Mutations at a nanobody interface with branched-chain-amino-acid aminotransferase-like protein 2

The target was branched-chain-amino-acid aminotransferase-like protein 2: MPALDPALYRDGVRLHLCGTRLAGQPQLAGIKHLNRLEQVLARAEWNDPAIAEGLLCDMHGNAVSATAANLFAVIDGVPVTPALERCGVAGVLRAELLEAFPRVAVRDLPLAECLAASELFLSSGVRGILPVQAVGDRVFVPGPVTRAMQAHWRGLGFPTEQA

The starting nanobody, numbered sequentially along its chain, was: QVQLVESGGGLVQAGGSLKVSCAASGRSVSLYAMAWFRQAPGKEREFVSGISMVGDTEYADSVKGRFTISRDNTKNTVSLQMDSLKPEDTAVYYCAASDDFRADLRVESDYDYWGQGTQVTVSS

Modelled complex:
Amino acid sequence: MPALDPALYRDGVRLHLCGTRLAGQPQLAGIKHLNRLEQVLARAEWNDPAIAEGLLCDMHGNAVSATAANLFAVIDGVPVTPALERCGVAGVLRAELLEAFPRVAVRDLPLAECLAASELFLSSGVRGILPVQAVGDRVFVPGPVTRAMQAHWRGLGFPTEQA
Amino acid sequence: QVQLVESGGGLVQAGGSLKVSCAASGRSVSLYAMAWFRQAPGKEREFVSGISMVGDTEYADSVKGRFTISRDNTKNTVSLQMDSLKPEDTAVYYCAASDDFRADLRVESDYDYWGQGTQVTVSS
Repeated sequence: MPALDPALYRDGVRLHLCGTRLAGQPQLAGIKHLNRLEQVLARAEWNDPAIAEGLLCDMHGNAVSATAANLFAVIDGVPVTPALERCGVAGVLRAELLEAFPRVAVRDLPLAECLAASELFLSSGVRGILPVQAVGDRVFVPGPVTRAMQAHWRGLGFPTEQA
Repeated sequence: QVQLVESGGGLVQAGGSLKVSCAASGRSVSLYAMAWFRQAPGKEREFVSGISMVGDTEYADSVKGRFTISRDNTKNTVSLQMDSLKPEDTAVYYCAASDDFRADLRVESDYDYWGQGTQVTVSS
């Protein structure tokens, strides 16, 4: 995978808020599978090269993930990641963060609460931890939770983002 | 779950140097905000120095420029190098840790994990 611009790890990526919704498939929830029709439809919603990923919600209006990454939000100083019991794909970096940071809450995350978060960031084994600077017109700033998790991932020796 | 054990205390003459260390077990020091506090006889425990999860450091005004906090993730330790020691530095030095992202490095009550302390005595 080619290295991303270091500024993206410093300042964050922009997300499109997708209209495509993830359907509940409990037998497939939390696992990676090859049938990615929802991701294909979501990816078709934008063609602006400045937008890195789409933010995906379930049928109940909860934020679930980005198109190719897991989602974390900081709510009142507490990191939260959406529960993936009904839909979404649980990545290996998400699992590592849950192990290392036991104060991360795993729960449903209504979209309104997600958009009111003080920090948003994405995790994937391929790209590491990327802050989110915008979802549509809503602006976010990387903060201390994002930086602590980036530092942890870097300390495990994976190639990456700047402090 | 993290266990903290301080070492390296002792008797030293004023103007001398001493290094105290905090060995952690159970979990990595990199997952915590870490701090040194000290308590002299008859006084309240006070903040000395802290280091955040991302490596940012803070120092009490009384020790700034003389003390240096550092973290060694390989040895799983946090250390306090104390130079130009004064009799007023005599105290039991405690290592503390917090895994709460909301913790203020300087606030004693924000730390949940504590060592038993190591005595530092500075003679005149």

All structures and effects on binding were computed rather than measured.

The first mutant, D100E+F101G, was expected to reduce affinity sharply relative to the starting design, which remained the incumbent. In the binder's CDR3, Asp100 had formed a salt bridge with target Arg103, while Phe101 had rested against the target's Pro79, Phe101, Val145, Ala148 and Met149. The mutant could not be placed reliably. Stripping the ring from this hydrophobic patch was a plausible cause, although the longer acid may also have mattered.

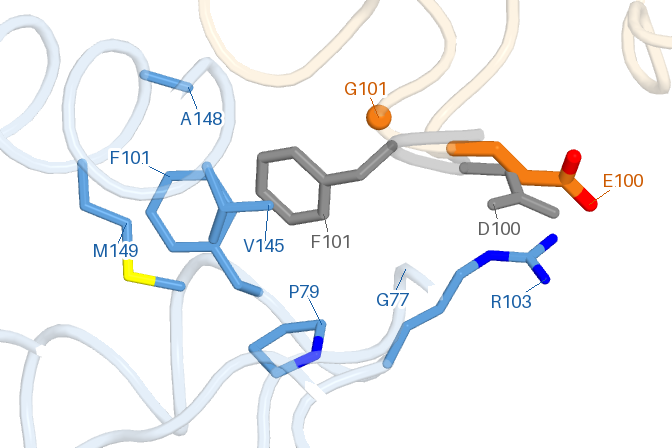
D100E+F101G overlaid on the incumbent's pose near target Phe101, Arg103 and Val145, with old side chains gray, new ones orange and target residues blue. Here and below, any dashes link polar atoms that lie close in one sampled model; some don't hold up in repeat predictions, and the text doesn't count them.

A large loss of affinity was also predicted for D100N+R102M, whose binding mode was uncertain. Binder Arg102 had lain against target Gly77 and Val78, close to the like charge of target Arg103. Methionine would have removed that repulsion, but any benefit was apparently outweighed by neutralizing Asp100, losing the arginine's packing, or both.

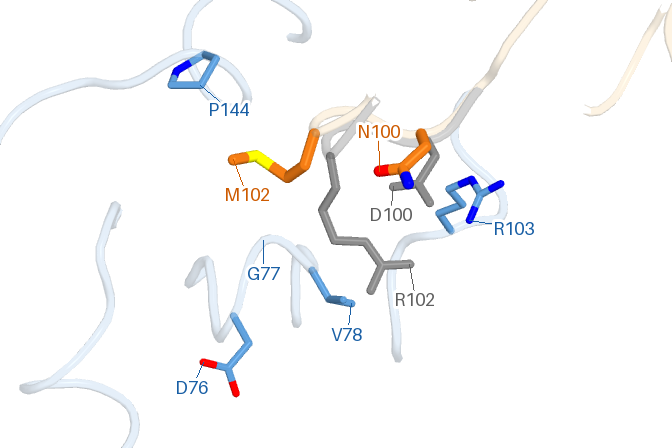
D100N+R102M beside target Gly77, Val78 and Arg103.

L31G+R102L was expected to reduce affinity. Leu31, in the binder's CDR1, had contacted target Ala100, Phe101 and His152, and glycine offered no side chain to take its place. With Arg102 also replaced and no dependable pose, the loss could not be assigned to either mutation.

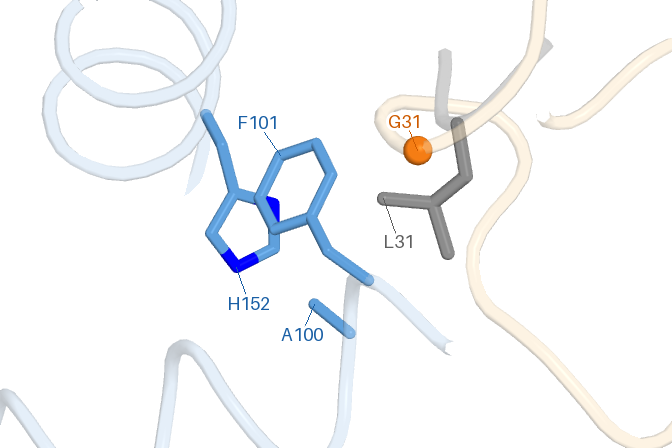
L31G beside target Ala100, Phe101 and His152.

For L31N+D112L, predicted affinity fell steeply, and no convincing complex emerged. A polar amide replaced the leucine at its largely nonpolar contact, while the binder's CDR3 lost the salt bridge from Asp112 to target Arg103. Either change could have been costly.

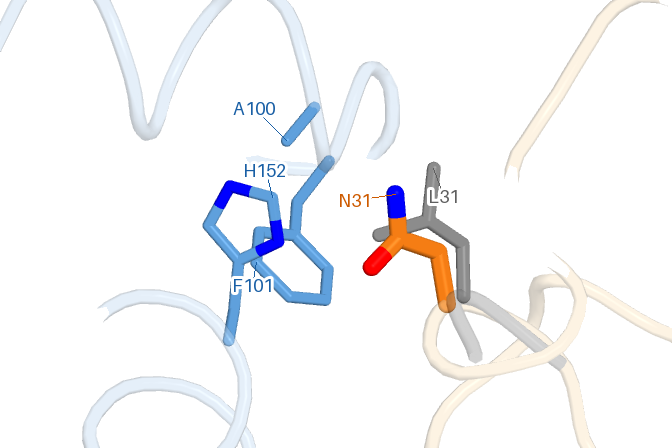
L31N with target Ala100, Phe101 and His152.

S52T+D56S was expected to leave affinity essentially unchanged and was not retained. Neither CDR2 position made a lasting contact with the target before or after mutation, which probably explained the tolerance.

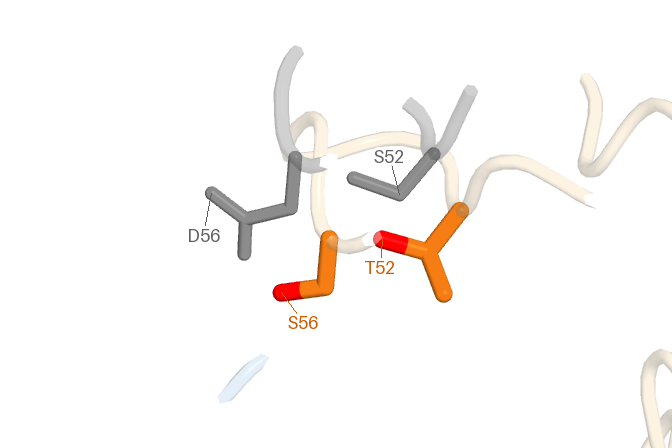
S52T+D56S, with no target residue close enough to be drawn.

F101Y+D112L was expected to reduce affinity greatly. It added a hydroxyl to the binder ring that had occupied the hydrophobic patch, and again removed the Asp112 salt bridge. Burying a hydroxyl without a partner is generally unfavorable, but the pose was uncertain and tyrosine was not tested alone.

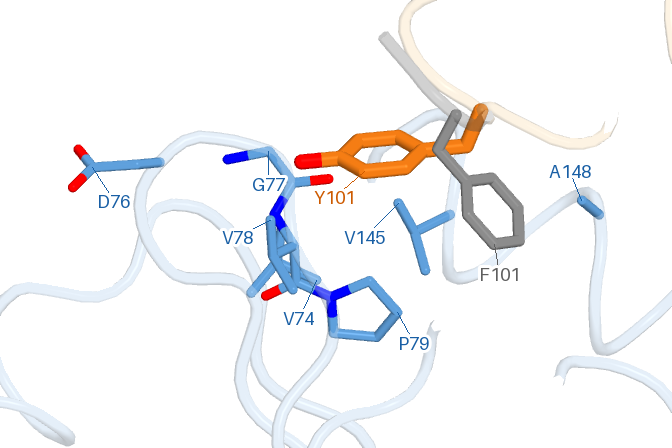
F101Y overlaid on the incumbent's pose near target Val78, Pro79, Val145 and Ala148.

The single mutation D99E brought a large predicted reduction in affinity. Binder Asp99 had packed against target Arg103 and formed a salt bridge with it, whereas the glutamate mutant had no reliable pose. Since the charge was preserved, the result suggested that this site could not readily accommodate an extra methylene group.

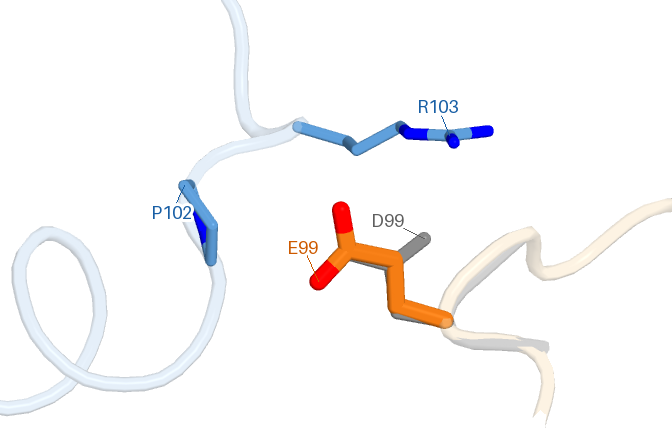
D99E beside target Pro102 and Arg103.

Much weaker binding was likewise expected of R27L+M53L, which could not be positioned with confidence. Binder Arg27 had hydrogen-bonded to the backbone of target Ala100, and binder Met53 had leaned on target Ala148. Leucine's side chain cannot donate a hydrogen bond and is less pliable than methionine's, so either site may have suffered.

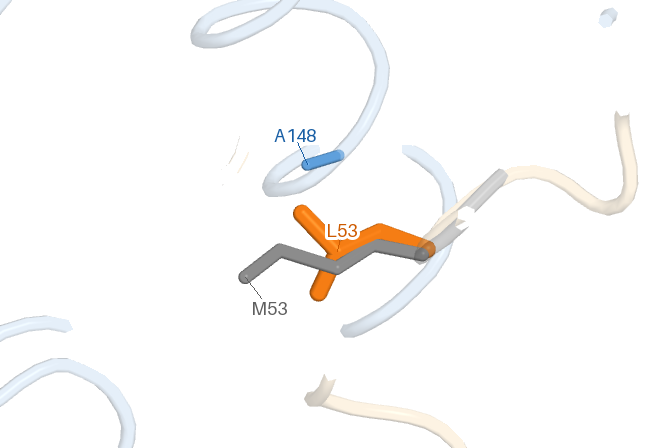
M53L overlaid on the incumbent's pose near target Ala148.

V54D+A103V was expected to enhance affinity and became the incumbent. In CDR2, Val54 had contacted Arg147 and Ala148 on a target helix; Asp54 kept both contacts and added target Pro144. An acid may suit the neighborhood of Arg147, although no salt bridge was modelled. Binder position 103 had no persistent target contact as alanine or valine, but an indirect contribution could not be excluded.

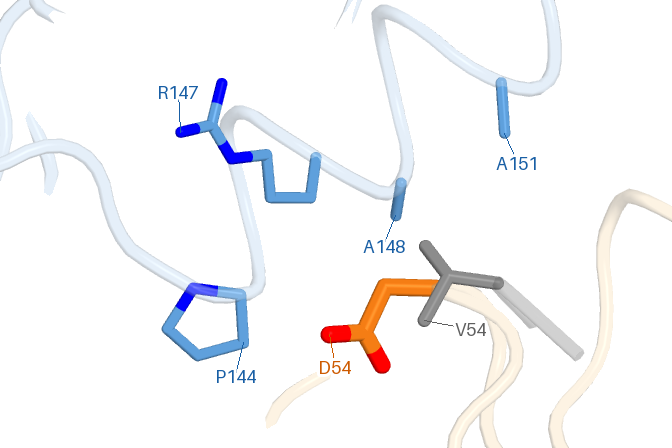
V54D beside target Pro144, Arg147 and Ala148.

Against this new incumbent, M53F+D100A was predicted to reduce affinity severely. Binder Met53 by then only grazed target Phe101 and Ala148, while binder Asp100 still paired with target Arg103. The mutant's placement was unresolved. Loss of the salt bridge was a reasonable explanation, though the bulkier ring at position 53 may have interfered too.

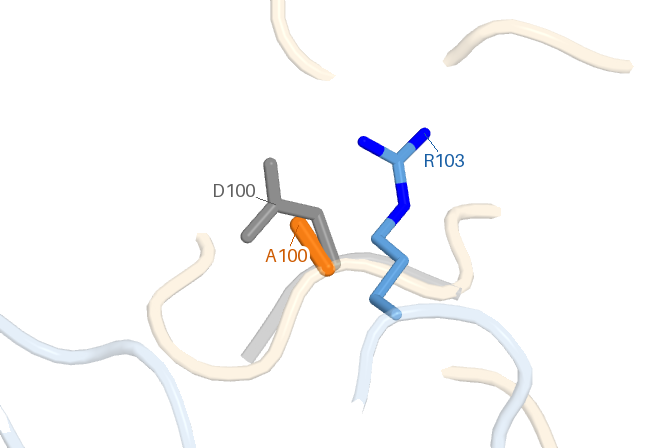
D100A overlaid on the incumbent's pose near target Arg103.

Affinity was also expected to drop sharply with D99Q+R102K, which yielded no trustworthy pose. Lysine kept the binder's positive charge but reshaped the side chain that had met target Gly77 and Val78. Glutamine both lengthened and neutralized a partner of target Arg103, so the result agreed with the preference for aspartate suggested by D99E.

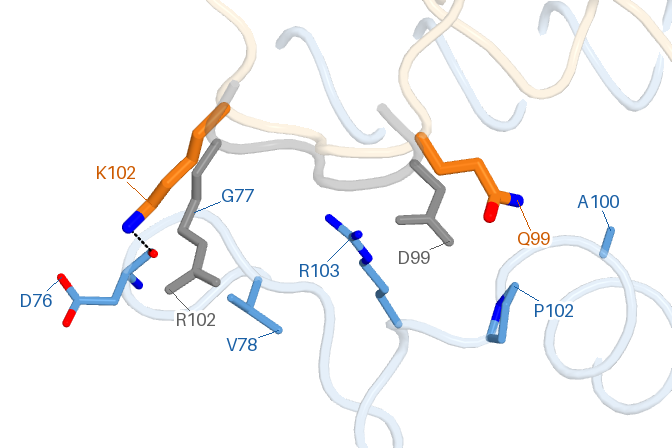
D99Q+R102K near target Gly77, Val78 and Arg103.

With S30H, affinity was expected to improve, and the mutation was carried forward. Ser30 in CDR1 had scarcely reached target His152, whereas His30 packed against it and formed a hydrogen bond. The larger polar ring probably spanned a gap left by serine, and here the gain could be credited to a single mutation.

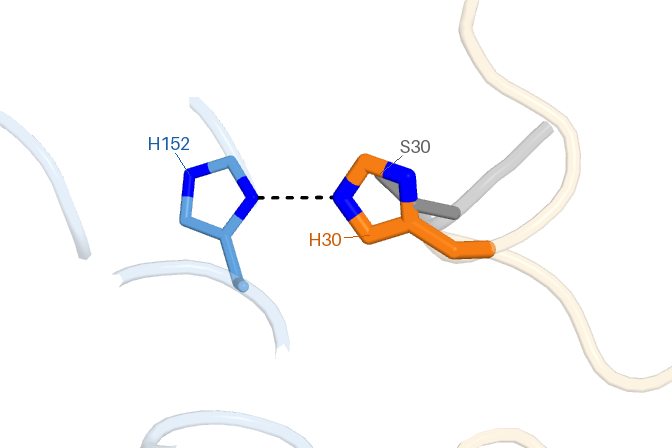
S30H beside target His152.

S52T+E108P was predicted to enhance affinity further and took over as the incumbent. Neither binder position engaged the target consistently before or after, so the contacts did not explain the gain. Proline may have stiffened CDR3 in a useful conformation, but its effect was not isolated.

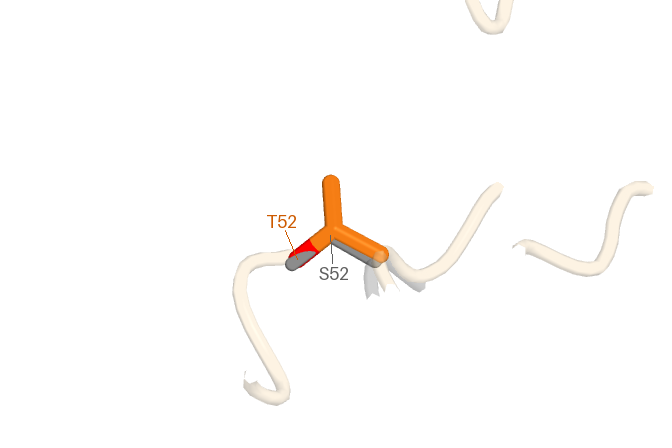
S52T, with no target residue near enough to be shown.

A reduction in affinity was expected for D54T+R102N, and it was set aside. Binder Thr54 kept the contacts with target Pro144, Arg147 and Ala148. Binder Asn102 still touched target Gly77, lost Val78, hydrogen-bonded to the backbone of target Asp76 and no longer placed a positive charge near Arg103. Binder Met53 also regained its packing against target Ala148. Losing the acid at position 54 or the Val78 contact may have outweighed these apparent gains.

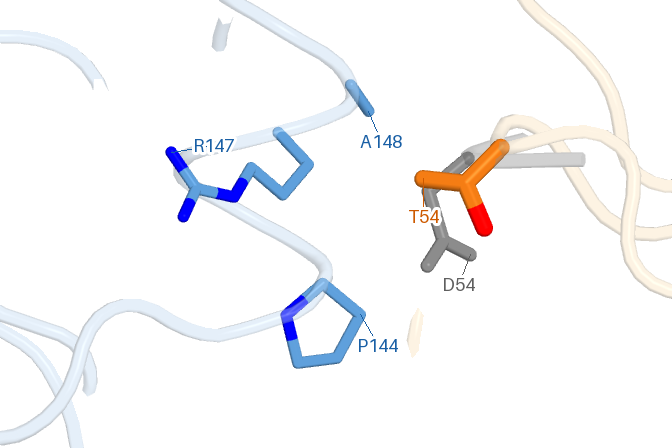
D54T beside target Pro144, Arg147 and Ala148.

L31F was expected to reduce affinity greatly, leaving the incumbent in place. Binder Phe31 met target Ala100, Phe101 and His152 just as leucine had, so the contacts alone gave no explanation. Together with the glycine and asparagine mutants, the result suggested a site sensitive to side-chain shape as well as hydrophobicity.

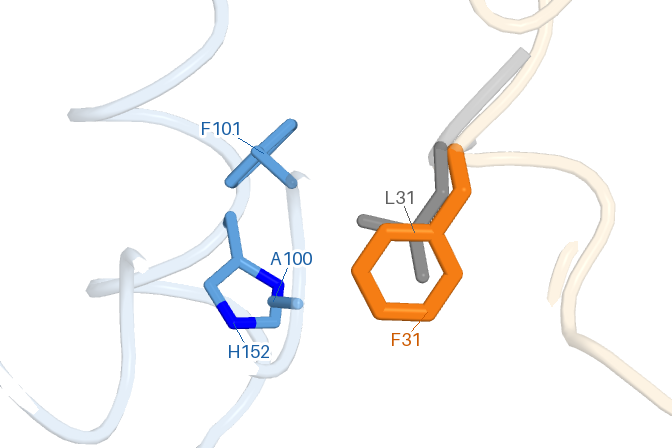
L31F beside target Ala100, Phe101 and His152.

The best design overall carried S30H+S52T+V54D+A103V+E108P. Its interface was modelled with confidence, and its predicted affinity was far higher than that of the starting nanobody.

Its sequence was: QVQLVESGGGLVQAGGSLKVSCAASGRSVHLYAMAWFRQAPGKEREFVSGITMDGDTEYADSVKGRFTISRDNTKNTVSLQMDSLKPEDTAVYYCAASDDFRVDLRVPSDYDYWGQGTQVTVSS

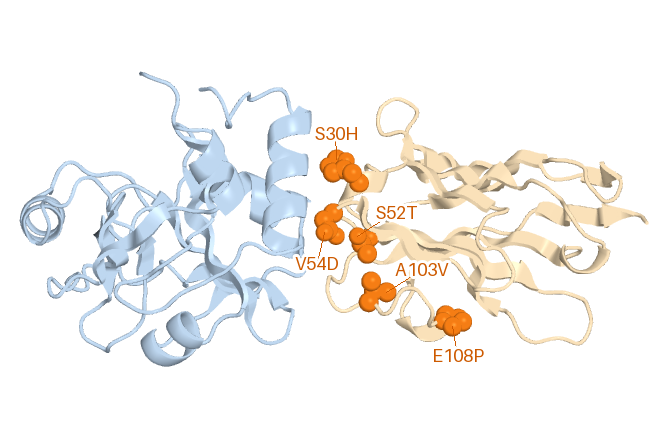
The final complex, with the target pale blue, the binder pale orange and side chains that differ from the start as orange spheres.

Taken together, the predictions favored a binder that surrounded target Arg103 with aspartates at positions 99, 100 and 112, and set its own Phe101 against the target's Pro79, Phe101, Val145 and Ala148. In CDR1, they favored Leu31 against target Ala100, Phe101 and His152, with His30 hydrogen-bonding to that histidine. The preferred interface also included binder Arg27 at the target Ala100 backbone, Asp54 beside target Arg147, and Arg102 along target Gly77 and Val78, while binder Thr52, Val103 and Pro108 accompanied gains without steady contacts. The clearest changes to avoid were lengthening Asp99 and enlarging Leu31 to an aromatic ring. Replacing the binder's other interface acids, its Phe101 or either contacting arginine was also disfavored, although that evidence came only from paired mutations.